Fitting a nanobody to a proline-rich surface

How does a protein grip a surface made largely of prolines? Within a chain, proline has no hydrogen to donate to a hydrogen bond, and its side chain is only a small nonpolar ring. This was the problem posed by Immunity protein 50 of a polymorphic toxin system from Frondihabitans, where the site mixed proline-rich loops with scattered charges.

The target sequence was: MNVTAFLADSAETVNGKIYAMGIGWDLLVSPTFPFAFPRVALGVMIHVEWTETDVDHELRVHLETEDGVVIPMTQPDPREPEQRVTAEWGTTFRVGRPPALSPGSEQIVPFSLNVNDLTFPAPGGYSWVIVIDGEVEARLPLKVAVAPQPA

The starting nanobody was: QVQLQESGGGLVQAGDSLRLSCAASGRIISIFFMGWFRQAPGKEREFVAASATTEYYADSVKGRFTISRNNAKNTVYLQMNSLKPEDTAVYYCVALVVEDDDEDDSKEMSLYWGQGTQVTVSS

Structure prediction before any mutation:
Amino acid sequence: MNVTAFLADSAETVNGKIYAMGIGWDLLVSPTFPFAFPRVALGVMIHVEWTETDVDHELRVHLETEDGVVIPMTQPDPREPEQRVTAEWGTTFRVGRPPALSPGSEQIVPFSLNVNDLTFPAPGGYSWVIVIDGEVEARLPLKVAVAPQPA
Amino acid sequence: QVQLQESGGGLVQAGDSLRLSCAASGRIISIFFMGWFRQAPGKEREFVAASATTEYYADSVKGRFTISRNNAKNTVYLQMNSLKPEDTAVYYCVALVVEDDDEDDSKEMSLYWGQGTQVTVSS
């Protein structure tokens, strides 16, 4: 499967379409760490080939540091420090073969994800990882940098 | 492995102040939060305060205790003012860190607890 994906300020899938605002960025800055950013959204378009139709597929999304450490998608709560946090988002999908499409046609399955108050523990390179059926299909880089202090 | 070392506990009188410190040592890449829990004899461990992306306080200590953090030293401080006999407990440091595992040079997120420091407030 081929994947087209992007970061956004917000994204919503309604009636098979992604409505996204504020795309085209891959850099965040903060003067302090750990750093919570109000919202990161992802838009994901999966190009399902004819041979992949009528079968269940699994989509999973997670965030890693450049060193491969998985970052929780829900803020760790220091008041419940041993509570497991959600480290990935996942769903299943399936497409059929509509009579209007000829054999060999691709279909697009859209997804959107909004992650609020995501914690970045340190500056550095991060990567959003898109996994379909256990295989990494795309990576979205995100740089998080220390903001310059006023002179 | 990461280690948390607490200090600053002791015996004081009601109305006094104490400052607890907890220093994290080891192969630490970054810290999500550091904080304090306490456990009085015969009671369950309860949250006191934490420094994360913001500061958190239990209602029972808000306005009397102040948490602060020195990221350069991987150290958290708990300034405890206007101490009451009900603040008597063992105070445990807690930290959620990203660490470099020395044995296989891998990176992982891990939760650590200190061994505790006794605070006793006499009436």

Numbering runs sequentially along each chain and follows no antibody scheme. Every structure, gain, loss and neutral effect here was computed, not measured. Each round made substitutions in the template, meaning the best binder so far.

The first round introduced T53V/Y56E in CDR2. T53 had rested against target P34, F35 and A36, and Y56 against target P78 and R79. As a result of the pair, predicted affinity was gained, and both substitutions entered the template. V53 kept target P34 and A36, while E56 formed a salt bridge with target R79, despite lying near the like charge of target D77. The backbone of binder Y57 also hydrogen-bonded to that arginine. These polar links plausibly helped, though neither substitution was tested alone.

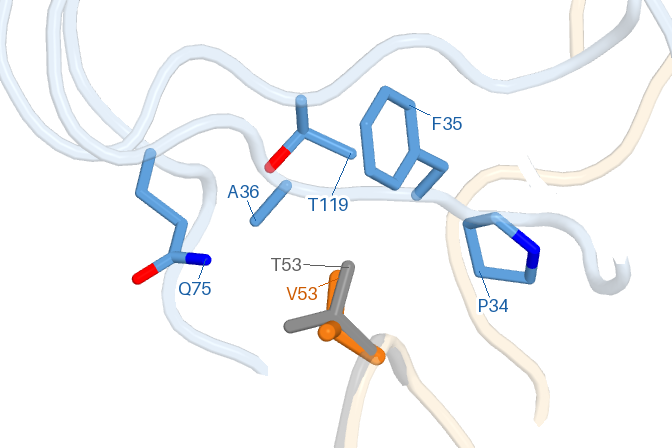
T53V is shown near target P34, F35 and A36, with the old side chain gray, the new one orange and target residues blue. These views use one predicted model apiece and draw its polar contacts as dashes; the text follows the consensus of the predictions, so the two can differ.

Next came E108F in CDR3, where the glutamate had only grazed target V69. Modelled binding was improved, and F108 was kept. The phenylalanine also only grazed that valine, so the contacts did not explain the gain.

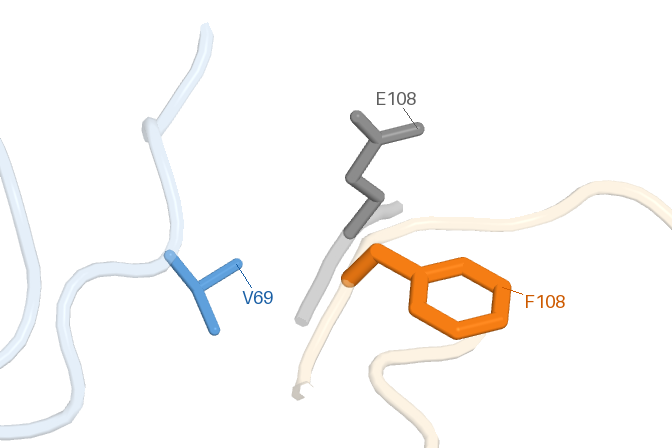
E108F is shown beside target V69.

Round three tried F33Y in CDR1, where the phenylalanine lay against target P76, P78 and P81. Affinity was expected to stay about the same, and the template stood. Y33 kept the first two prolines, but both it and binder V94 lost target P81. The added hydroxyl seemed tolerable without offering any advantage.

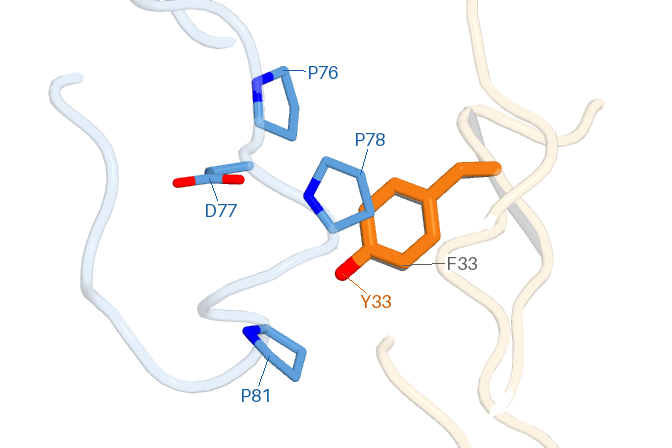
F33Y is shown with target P76, D77, P78 and P81.

Round four made V53S, replacing the valine that touched target P34 and A36. By the model's reckoning, this variant was a weaker binder than the template. Serine retained only target A36, suggesting that this nonpolar patch preferred a larger, greasier partner.

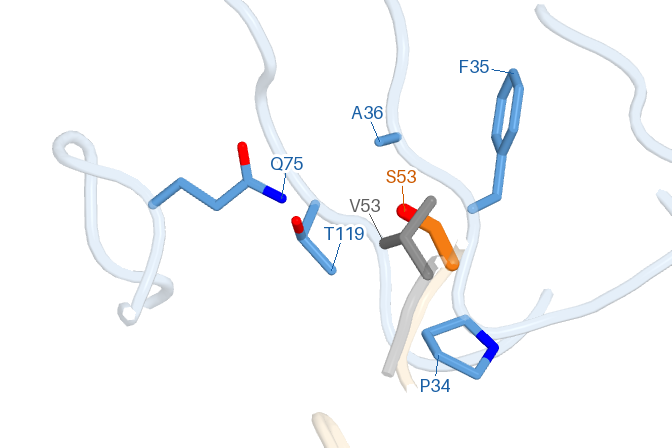
V53S is shown with target P34, F35 and A36.

In round five, A50E/L111N altered an alanine against target P78 and a CDR3 leucine against target P81 and E82. The change hurt predicted binding. E50 still met target P78, and N111 hydrogen-bonded to target Q83 and the backbone of E80 and P81. However, the pose shifted, pulling binder S30 and F32 off target P121. The new bonds apparently failed to repay the disturbance, for which either substitution could have been responsible.

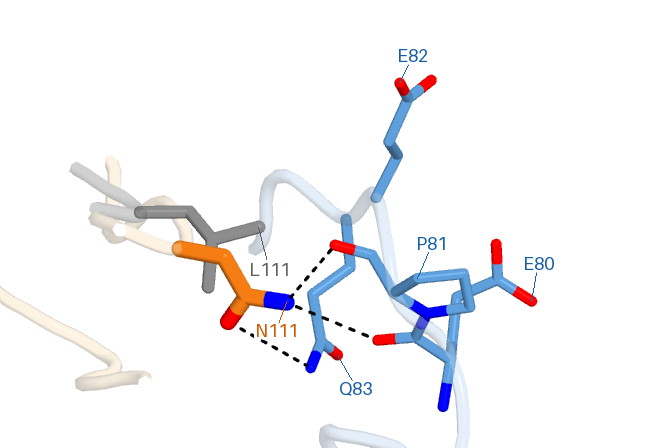
L111N is shown near target E80 to Q83, with the old binder overlaid on the new pose.

Round six put V98P into CDR3, where valine had leaned on target V69. Computed affinity was lost as a result. P98 found no lasting contact, and the binder shifted, with its F32 leaving target T119 and P121. Proline may have both removed useful packing and constrained the loop.

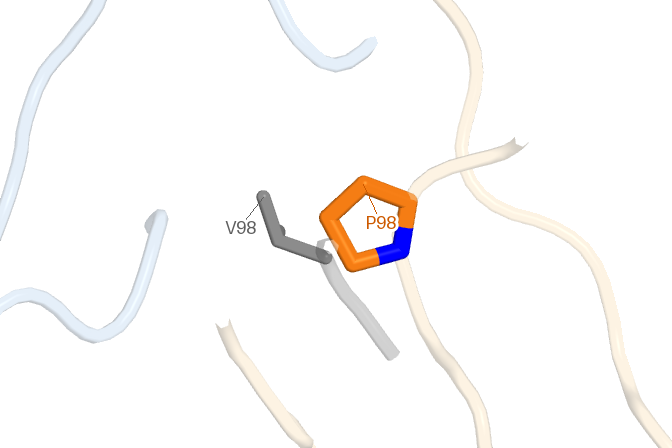
V98P is shown with the old binder overlaid on the new pose and no target residue near enough to draw.

Round seven tested K107R, at a CDR3 lysine lying against target D67. Predicted binding was impaired. Yet R107 formed a salt bridge with that aspartate and reached target V69, so the contacts left the loss unexplained.

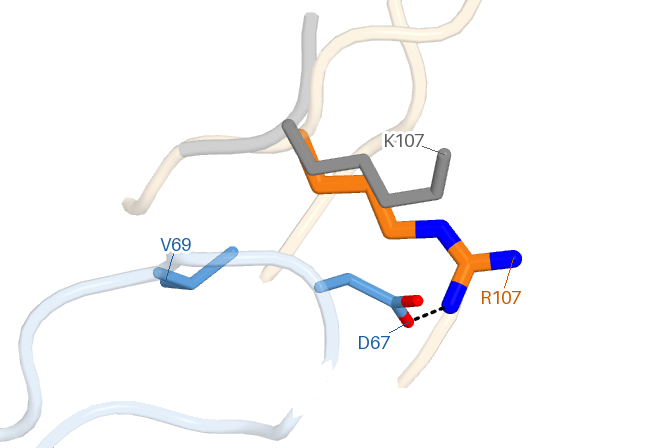
K107R is shown with target D67 and V69.

Round eight combined F33Y/A52P. F33 had covered target P76, P78 and P81, while A52 had merely brushed target P34 and P78. Affinity was expected to fall sharply. In a shifted pose, Y33 held only target P78, P52 had no stable partner, and binder S30 and F32 left target P121. Since F33Y alone had been neutral, the likely cause was the CDR2 proline, by itself or together with the tyrosine.

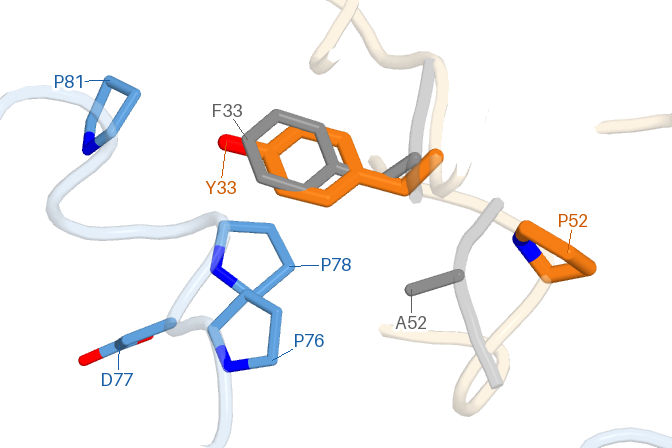
F33Y/A52P is shown near target P76, P78 and P81, with the old binder overlaid on the new pose.

Round nine brought S30D/L111I, at a CDR1 serine touching target P121 and the leucine touching target P81 and E82. The model rated this variant a far weaker binder than the template. D30 only skimmed target V69, and I111 lay against target Q83 instead. Both positions had lost their partners, perhaps through the added charge, the altered branching, or both.

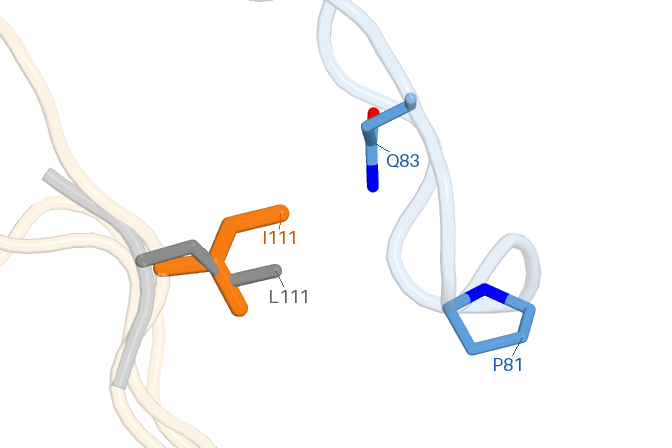
L111I is shown near target P81 and Q83, with the old binder overlaid on the new pose.

Round ten made I29V/S30A in CDR1. I29 had no consistent target contact, and S30 sat on target P121. The change helped predicted binding, and both substitutions joined the template. V29 stayed off the target and A30 stayed on the proline. A methyl group might suit that ring better than a hydroxyl, but the unchanged contacts could not assign the credit.

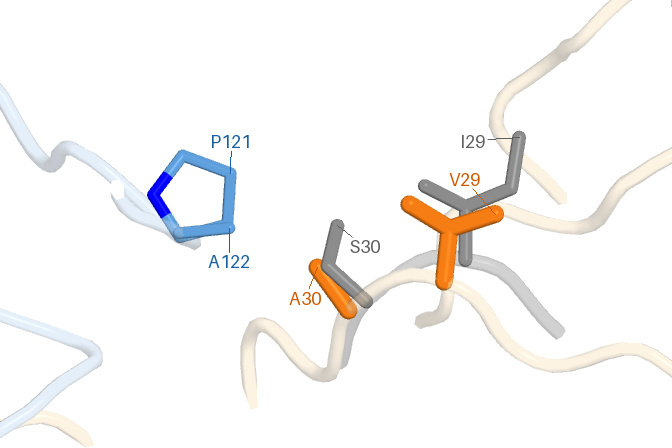
I29V/S30A is shown with target P121 and A122.

In round eleven, F33G/T54K replaced the ring against target P76, P78 and P81, along with a CDR2 threonine lacking any steady partner. Much predicted affinity was lost as a result. The binder could not be placed reliably, leaving no contacts to read. Removal of the ring was a plausible cause, although the lysine could have contributed.

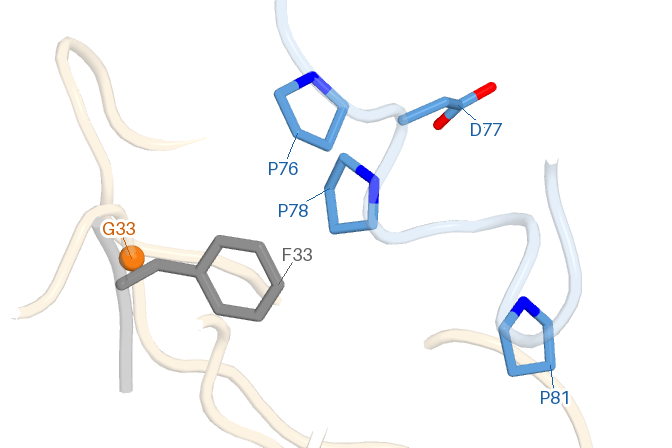
F33G is shown with target P76, D77, P78 and P81.

Round twelve, F33A/K107P, changed the same ring and the lysine, which by now formed a salt bridge with target D67. Modelled binding was severely impaired. The pose moved, A33 scarcely reached target P78, and P107 lay against target V70. Binder L111 and W113 also lost their links to target E82. Giving up aromatic packing and a charge pair together probably cost too much.

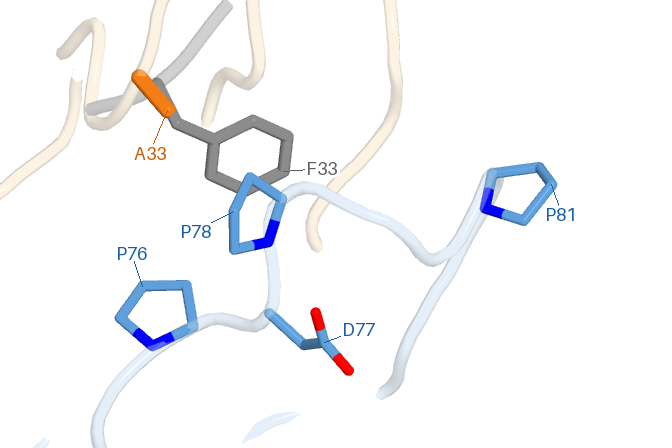
F33A is shown with target P76, D77, P78 and P81.

Round thirteen tried Y57F, at the CDR2 residue whose backbone hydrogen-bonded to target R79. Affinity was predicted to stay roughly put, and the template kept its tyrosine. F57 made the same bond, as one would expect of an interaction that did not use the hydroxyl.

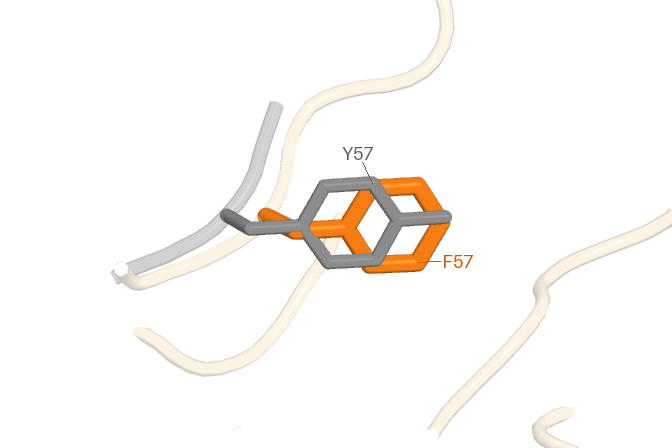
Y57F is shown with no target residue near enough to draw.

Round fourteen made Y57V/L96T, changing that tyrosine and a CDR3 leucine resting on target P76. By the model's estimate, the variant bound more weakly than the template. V57 hardly touched target R79, and T96 had no persistent contact. Either the lost backbone bond or the lost nonpolar reach could have accounted for the decline.

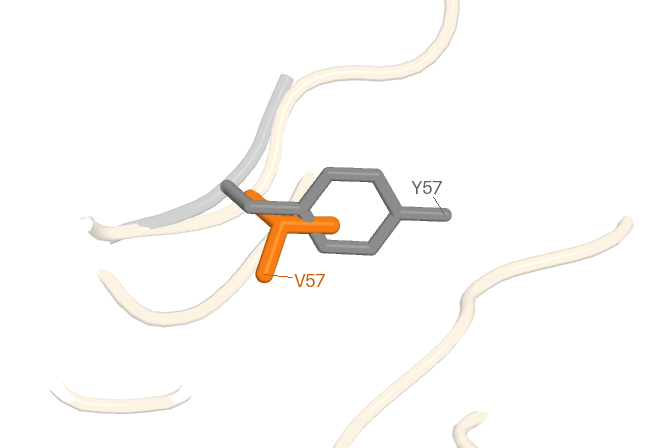
Y57V is shown without target residues, none being close enough.

Round fifteen introduced V94Y/L111R in CDR3. Both old residues had touched target P81, and the leucine also target E82. The change hurt computed binding. Y94 met target P78 and hydrogen-bonded to its backbone, while R111 bonded to the backbone of target P81 and Q83. Binder F33, however, lost target P81. Hydrogen bonds seemed a poor exchange for nonpolar cover around that proline.

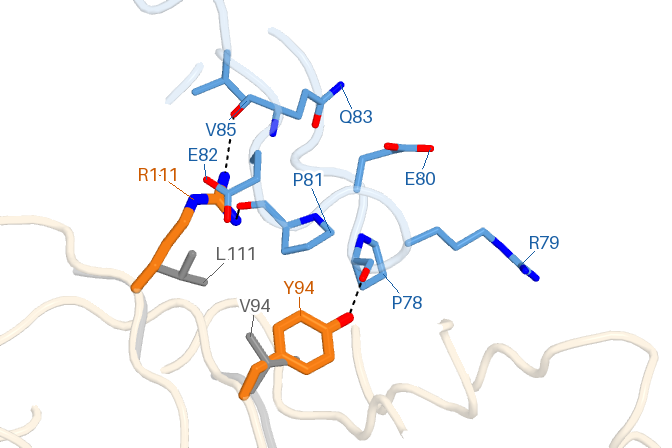
V94Y/L111R is shown with target P78 to Q83 and V85.

Round sixteen paired F33W/V53S. F33 had contacted target P76, P78 and P81, and V53 target P34, F35 and A36. The result was a large loss of predicted affinity. W33 lost target P76, S53 barely reached its patch, and binder V94 left target P81. The drop exceeded that of V53S alone on an earlier template, hinting that the bulkier ring added to the harm.

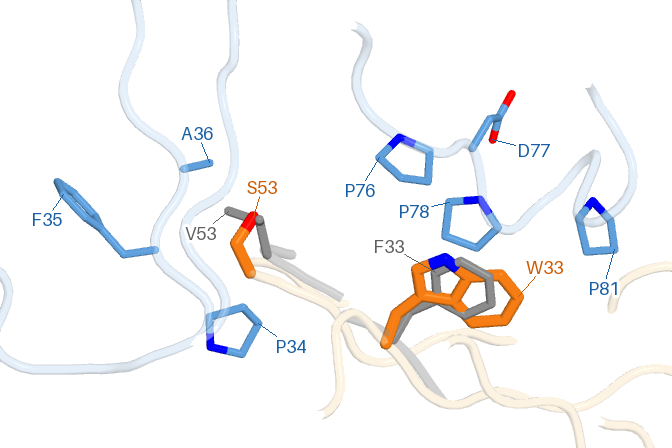
F33W/V53S is shown with target P34 to A36, P76 to P78, and P81.

The best design overall carried I29V/S30A/T53V/Y56E/E108F. It was predicted to be far better than the start, with a confidently modelled interface.

Its sequence was: QVQLQESGGGLVQAGDSLRLSCAASGRIVAIFFMGWFRQAPGKEREFVAASAVTEEYADSVKGRFTISRNNAKNTVYLQMNSLKPEDTAVYYCVALVVEDDDEDDSKFMSLYWGQGTQVTVSS

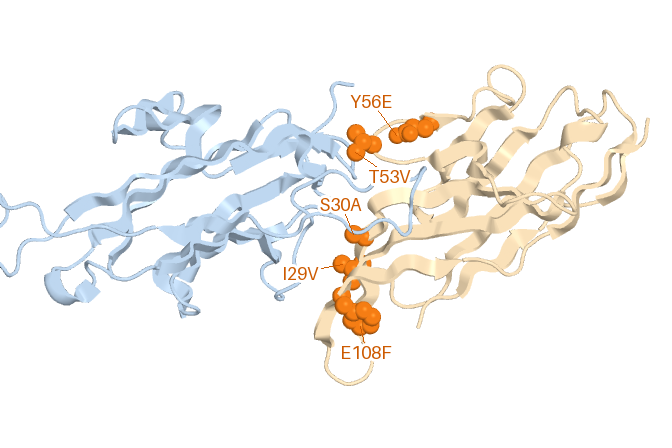
The whole final complex is shown with the target pale blue, the binder pale orange and the side chains changed from the start as orange spheres.

The predictions favored nonpolar cover for the target's prolines. Binder F32 and F33 spanned target P72, P76, P78, P81 and P121, supported by framework F37, F47 and W113 and by aliphatic A50, V94, L96, M109 and L111. Position 33 suited phenylalanine or tyrosine, while the best design had a small alanine at 30 and valines at 53 and 98. Around this packing, the models favored binder E56 against target R79, a backbone bond to the same arginine from an aromatic residue at 57, and lysine at 107 against target D67. They also preferred F108, for no evident reason. They disfavored serine at 53, proline at 98 and arginine at 107. On the weaker evidence of paired substitutions, they also argued against prolines at 52 and 107, aspartate at 30, removing the ring at 33 or enlarging it to tryptophan, and trading nonpolar packing for extra hydrogen bonds.